# Designing a minibinder against YbjN

The target is YbjN, an uncharacterized protein from Escherichia coli. Its site is a mostly helical surface, where hydrophobic side chains lie among glutamates, bordered by loops.

Target sequence: MTSLVVPGLDTLRQWLDDLGMSFFECDNCQALHLPHMQNFDGVFDAKIDLIDNTILFSAMAEVRPSAVLPLAADLSAINASSLTVKAFLDMQDDNLPKLVVCQSLSVMQGVTYEQFAWFVRQSEEQISMVILEANAHQLLLPTDDEGQNNVTENYFLH

The starting binder has 81 residues and meets the site with two helices: SRDRGSARARQRRRMLRRLARIFETLRELFEEGEIDAAELERIFRQGQFLFDRIAEGFEDEDVREAAREMRRIERILERLR

Co-folded model of the target and the binder:
Amino acid sequence: MTSLVVPGLDTLRQWLDDLGMSFFECDNCQALHLPHMQNFDGVFDAKIDLIDNTILFSAMAEVRPSAVLPLAADLSAINASSLTVKAFLDMQDDNLPKLVVCQSLSVMQGVTYEQFAWFVRQSEEQISMVILEANAHQLLLPTDDEGQNNVTENYFLH
Amino acid sequence: SRDRGSARARQRRRMLRRLARIFETLRELFEEGEIDAAELERIFRQGQFLFDRIAEGFEDEDVREAAREMRRIERILERLR
């Protein structure tokens, strides 16, 4: 409980279980996906990754094509609003633009369960705040079956 | 070094002040016709969920301020039902 551990994925699974937090895994990734974070409009994935002794909590949302420039202009203020949050646009050739909002925790020298629990709770709140703010300013595309009916523009296709 | 309870309280106050501004922005966009009632309610419910988590067990002026902005939106939604 108070021991410092350099966690592997099995430890993270156990710690999420101890937090009472639901997650699922996919065959093609080593991420622990958080379905409750997908209740926010636009969020199509939220997950915890372990990469090179760094825990990464990230949420990804689709950005309305018309909102790419407004969002890009706002990123500096968004990132300045928190000491720990990182937000950026991910612009892939074949996909709609994505807003990635994340926080990380280095575990190279070990962390306790309590430090992980705090990190997860704090990350949920900070990331959700950025997503909510983006939604309030009409920057994100809705997701799921309902979200498909709300798509107003597809600039890939005609 | 920093007190964990004090640091958490400061973080909660910052987040609650951001929520109050978000709710104010939502109300203004609705009043200006920039969003409809369905979008107002949907985003408001998401903000309400986050508010409930941040404000849980926390007695503070910023909780009351955010709650005031929320009540303004609730009154709007009641008139529209």
């Amino acid at each position: 409980m108070t021991s410092l551990v350099v966690p592997g994925l099995d430890t993270l699974r156990q710690w999420l279980d101890d937090l009472g937090m639901s997650f699922f895994e996919c065959d093609n990734c080593q991420a622990l996906h958080l379905p409750h974070m997908q209740n926010f409009d636009g969020v199509f994935d939220a997950k915890i990754d372990l990469i090179d002794n760094t825990i990464l909590f990230s949420a990804m949302a689709e950005v309305r094509p018309s909102a790419v420039l407004p969002l890009a202009a706002d990123l500096s203020a968004i990132n300045a609003s928190s000491l720990t949050v990182k937000a950026f646009l991910d612009m892939q050739d074949d996909n709609l633009p994505k807003l990635v909002v994340c926080q990380s925790l280095s575990v190279m020298q070990g962390v306790t369960y309590e430090q992980f629990a705090w990190f997860v709770r704090q990350s949920e709140e900070q990331i959700s705040m950025v997503i909510l703010e983006a939604n309030a300013h009409q920057l994100l595309l809705p997701t799921d079956d309902e979200g498909q009916n709300n798509v107003t523009e597809n600039y890939f296709l005609h | 070094s920093r007190d964990r309870g004090s640091a958490r309280a400061r973080q909660r106050r910052r987040m609650l002040r951001r929520l109050a501004r978000i709710f104010e922005t939502l109300r203004e966009l609705f009043e200006e016709g920039e969003i409809d009632a369905a979008e107002l309610e949907r985003i408001f419910r998401q903000g309400q969920f986050l508010f409930d988590r941040i404000a849980e067990g926390f007695e503070d002026e910023d909780v009351r301020e955010a709650a005031r902005e929320m009540r303004r939106i609730e009154r709007i939604l009641e008139r529209l039902r």

All structures and outcomes here are predictions from a structural model, plausible but untested by experiment. Target residues are always marked as such; the rest are the binder's.

## Tyrosine in place of Arg8

How does an aromatic ring fare early in helix 1? It ranks far worse than the start. Arg8 lies against target Trp118 and forms a salt bridge with target Glu125, whereas the tyrosine variant cannot be placed reliably. Losing the positive charge may be responsible.

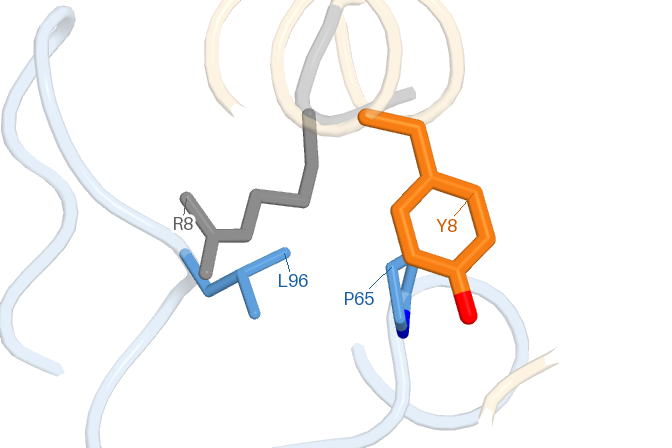
Tyrosine (orange) in place of Arg8 (gray), with target Pro65 and Leu96 (blue) and the old binder overlaid on the new pose. In every panel, a dashed line is a polar contact in that particular model; only those that persist from model to model count as bonds in the text.

## Isoleucine in place of Arg18, methionine in place of Leu19

What follows from changing these neighbors in helix 1? Predicted affinity is lower than at the start. Both original residues touch target Met129, and Arg18 pairs with target Glu133, which isoleucine cannot do. The new pose is uncertain, and neither change is isolated.

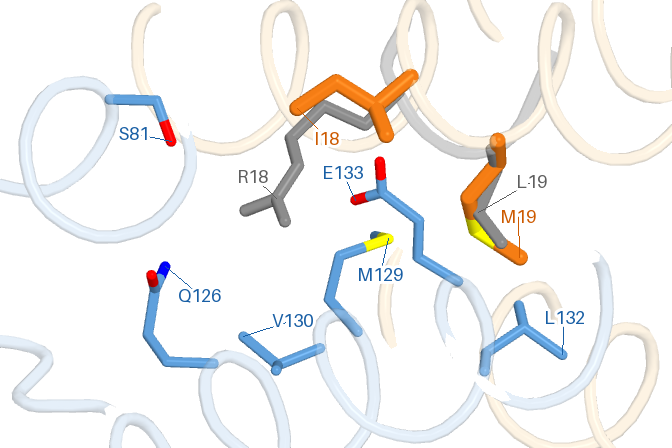
Isoleucine and methionine in place of Arg18 and Leu19, with target Met129, Leu132 and Glu133.

## Glycine in place of Ile35, arginine in place of Glu39

What if the connecting loop and helix 2 change together? The variant comes out far behind the start, with no dependable pose. Ile35 rests on target Gln138, while Glu39 has no lasting partner. Glycine removes that side chain and may loosen the loop, though arginine could also contribute.

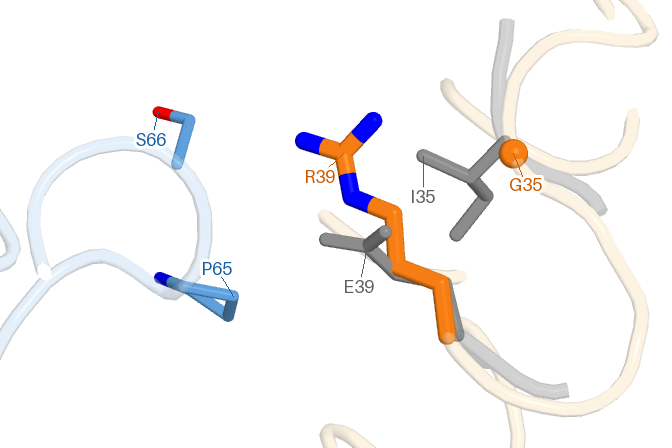
Glycine and arginine in place of Ile35 and Glu39, with target Pro65 and Ser66 and the old binder overlaid on the new pose.

## Aspartate in place of Arg4, glutamine in place of Met15

How do a charge reversal in the opening loop and a polar residue in helix 1 compare with the start? They rank about the same. Position 4 stays free of lasting contacts, and glutamine lies against target Met129 as methionine does. Arg8 loses its salt bridge to target Glu125 while Glu39 gains one to target Arg64, possibly in compensation.

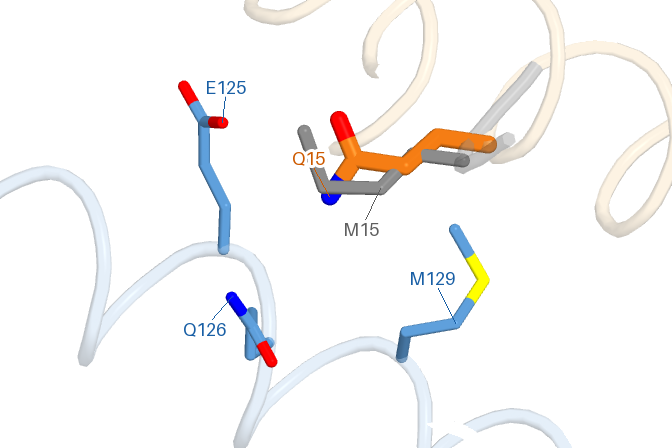
Glutamine in place of Met15, with target Glu125, Gln126 and Met129.

## Lysine in place of Glu39, asparagine in place of Gln46

What do these changes to helix 2 bring? Predicted affinity is far higher, and this design becomes the current lead. Asparagine keeps glutamine's contact with target Phe40 and adds a hydrogen bond to the backbone of target Asp41, suggesting that the shorter amide fits this loop. Position 39, previously unengaged, now puts a positive charge near target Arg64, hardly an obvious benefit. Still, the trial cannot divide the credit.

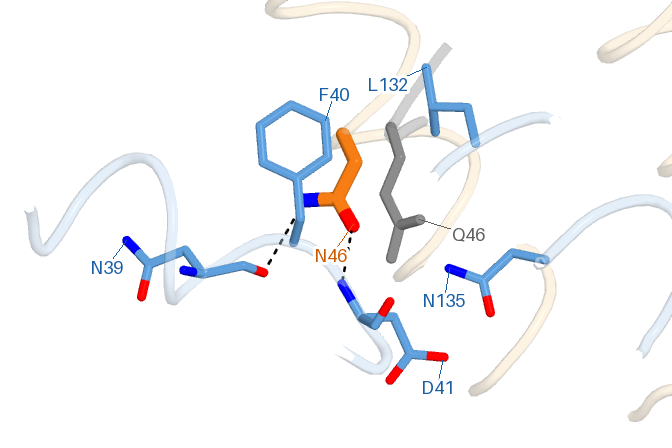
Asparagine in place of Gln46, with target Asn39, Phe40 and Asp41.

## Alanine in place of Arg18, valine in place of Thr25

How does helix 1 respond to small nonpolar residues? The design ranks far worse than the current lead, and its placement is uncertain. Alanine cannot reproduce Arg18's reach across target Met129 to target Glu133. Valine also removes a hydroxyl where Thr25 meets target Ala136, so either change may matter.

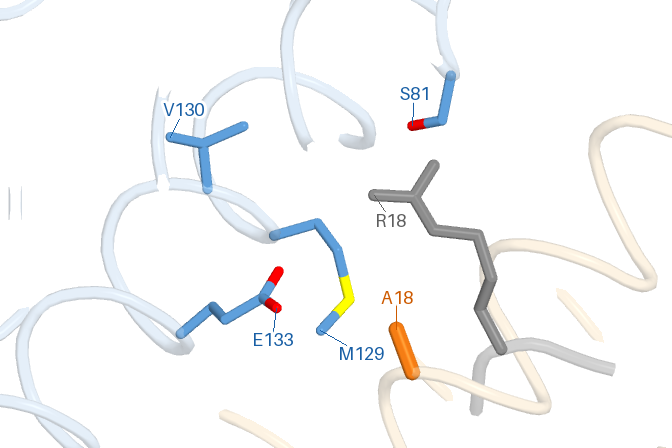
Alanine in place of Arg18, with target Met129 and Glu133.

## Isoleucine in place of Phe49, valine in place of Ile54

What does trimming hydrophobic residues on helix 2 do? The variant comes out slightly ahead in the prediction, and both changes carry forward. Position 49 gives up contact with target Phe40. Ile54 grazes target Glu125 and Met129, valine only the former, and Arg53 now leans on target Glu125. These shifts do not clearly explain the gain.

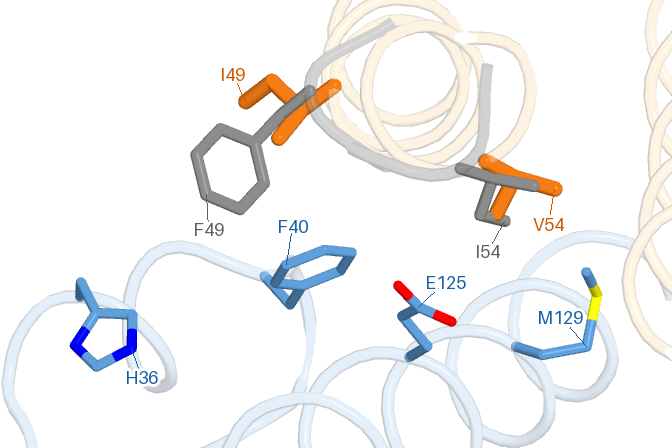
Isoleucine and valine in place of Phe49 and Ile54, with target Phe40, Glu125 and Met129.

## Tyrosine in place of Ile49

What happens when a ring returns here? Predicted affinity is essentially unchanged, so isoleucine stays. Tyrosine restores contact with target Phe40, which suggests that this contact is worth little from position 49.

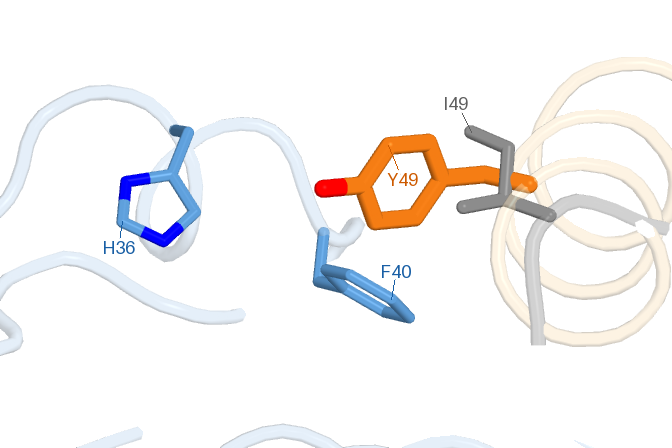
Tyrosine in place of Ile49, with target His36 and Phe40.

## Tryptophan in place of Asn46

How does a large aromatic residue fare at this point in helix 2? It heavily underperforms the current lead in silico. Tryptophan keeps contact with target Phe40 and reaches target Asn39, Val151 and Tyr155, but loses the hydrogen bond to target Asp41. A precise polar fit appears to count for more than added surface.

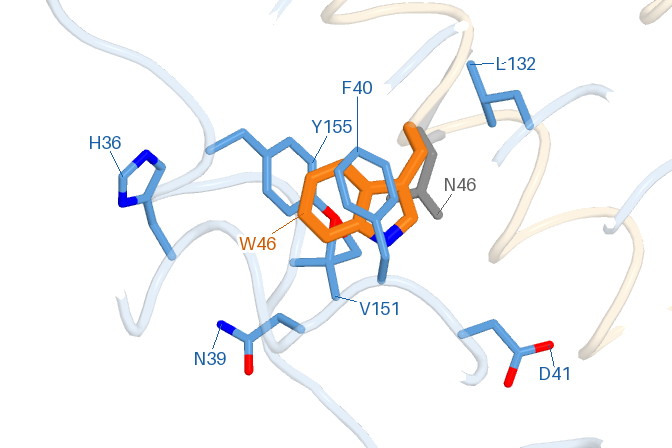
Tryptophan in place of Asn46, with target Phe40, Asp41, Val151 and Tyr155.

## Serine in place of Asp36

What comes of removing a charge from the connecting loop? The design ranks better and becomes the current lead. Neither residue keeps a contact with the target, but nearby Lys39 gains a salt bridge to target Asp41. Removing the aspartate may free the lysine to pair across the interface.

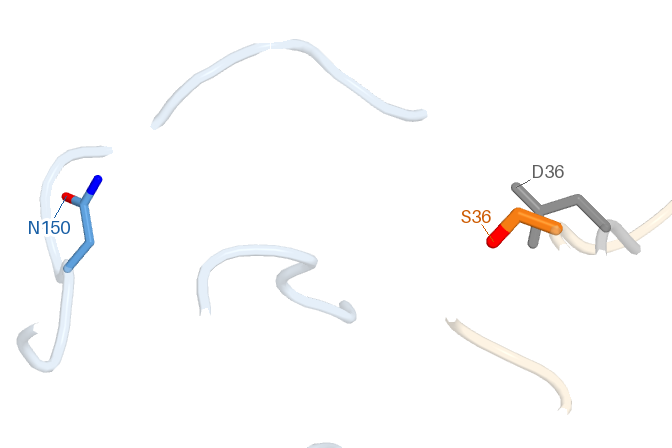
Serine in place of Asp36, with target Asn150.

## Arginine in place of Met15, valine in place of Thr25

Where does this pair in helix 1 leave the design? It falls far behind the current lead in the prediction. Arginine retains methionine's contacts with target Glu125 and Met129, adding a salt bridge to the former and a hydrogen bond to target Gln122. However, Arg8 loses its own bridge to that glutamate, and position 25 leaves target Ala136. The arginines may compete, but valine's share is unknown.

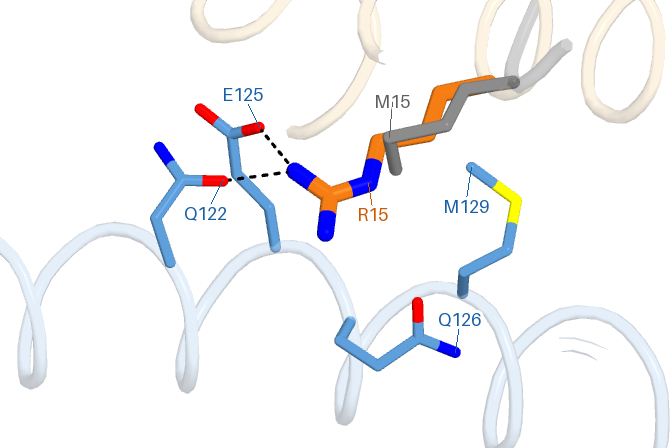
Arginine in place of Met15, with target Gln122, Glu125 and Met129.

## Glutamate in place of Met15, glutamine in place of Glu56

What about an acid at position 15, with an amide in a later loop? Predicted affinity is far lower than the current lead's. Glutamate hydrogen-bonds to target Gln126 but sits near target Glu125, and the salt bridges of Arg8 and Lys39 disappear. Position 56 has no lasting contact either way, so repulsion at 15 is a plausible, unproven cause.

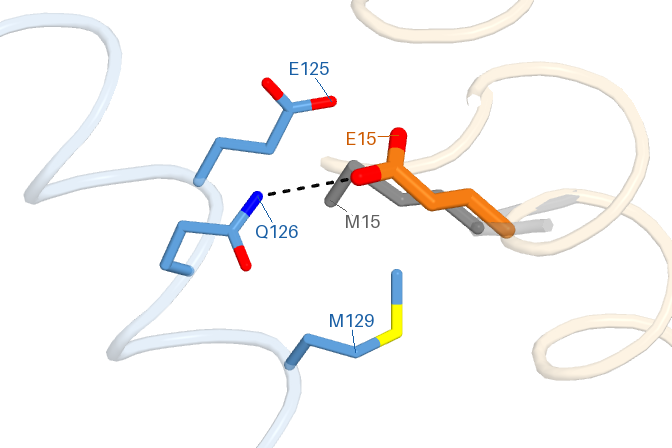
Glutamate in place of Met15, with target Glu125, Gln126 and Met129.

## Asparagine in place of Arg8, tryptophan in place of Lys39

What if each helix trades a basic residue for a neutral one? The result ranks far worse than the current lead, without a trustworthy pose. Arg8 and Lys39 pair with target Glu125 and Asp41, respectively. Neither replacement can form a salt bridge, which probably contributes.

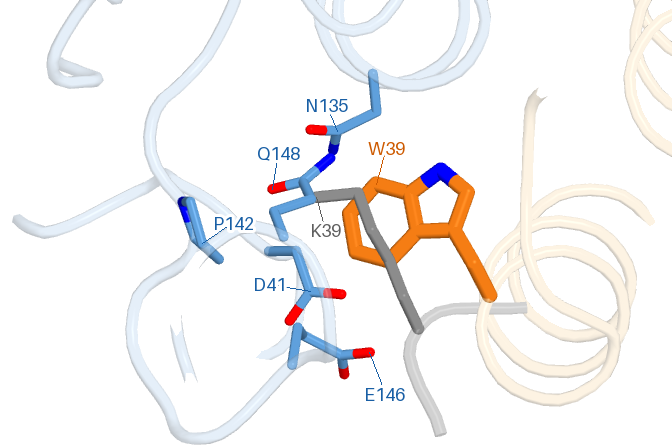
Tryptophan in place of Lys39, with target Asp41, Asn135 and Pro142.

## Lysine in place of Arg18, tyrosine in place of Arg53

How do these substitutes for an arginine on each helix perform? They greatly underperform the current lead in silico, and the binder shifts. Lysine still touches target Met129 but exchanges the bridge to target Glu133 for a hydrogen bond to target Ser81. Tyrosine lies against target Arg121 and Glu125, giving up the bridge to target Glu124. Either lost pairing could matter.

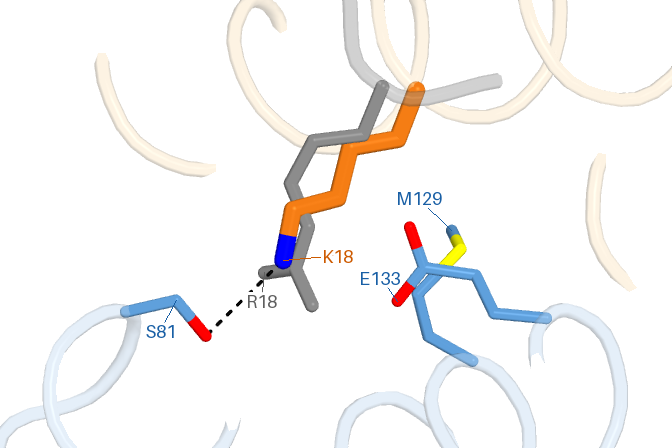
Lysine in place of Arg18, with target Ser81, Met129 and Glu133.

## Alanine in place of Arg18, isoleucine in place of Val54

What happens when alanine at 18 accompanies the original residue at 54? The design comes out far behind the current lead, in an altered pose. Alanine loses the bridge to target Glu133 and only brushes target Met129, as does the new isoleucine. Every variant lacking Arg18 ranks worse, which suggests an anchoring role, although each carries another change.

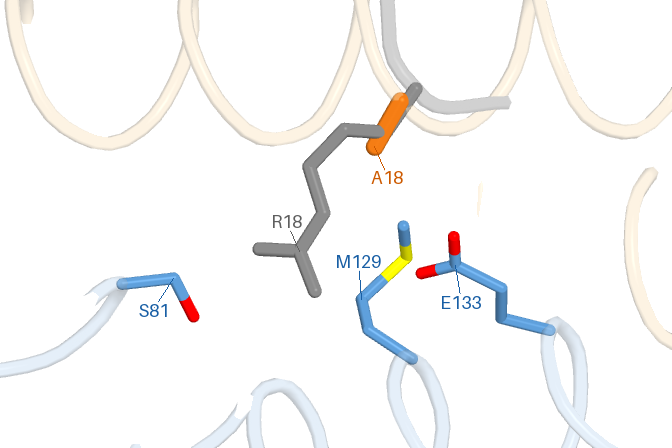
Alanine in place of Arg18, with target Ser81, Met129 and Glu133.

## The final design

The best design ranks far better than the start and has a confidently predicted interface. It carries serine in place of Asp36, lysine in place of Glu39, asparagine in place of Gln46, isoleucine in place of Phe49 and valine in place of Ile54.

Final sequence: SRDRGSARARQRRRMLRRLARIFETLRELFEEGEISAAKLERIFRNGQILFDRVAEGFEDEDVREAAREMRRIERILERLR

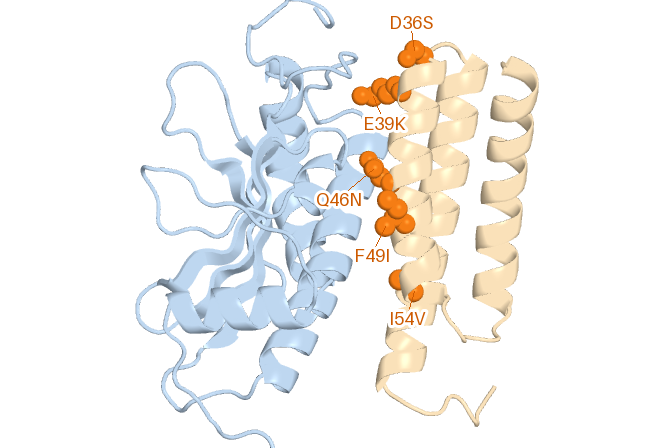
The final complex, with the target pale blue, the binder pale orange and the changed side chains as orange spheres.

## What YbjN wants from a binder

The predictions favor a hydrophobic center, with Met15, Leu19, Ile22, Leu26 and Leu50 covering target Met129, Leu132 and Ala136. Around it they favor basic side chains facing acids: Arg8 to target Glu125, Arg18 to target Glu133, Arg53 to target Glu124, and Lys39 and Arg42 to target Asp41. A short amide at 46 appears to suit the backbone of target Asp41, and serine is preferred to aspartate at 36. Position 49 is tolerant.

The predictions disfavor tyrosine at 8 and tryptophan at 46. On the less direct evidence of paired changes, they also argue against replacing Arg18, putting either charge at 15, or placing glycine at 35.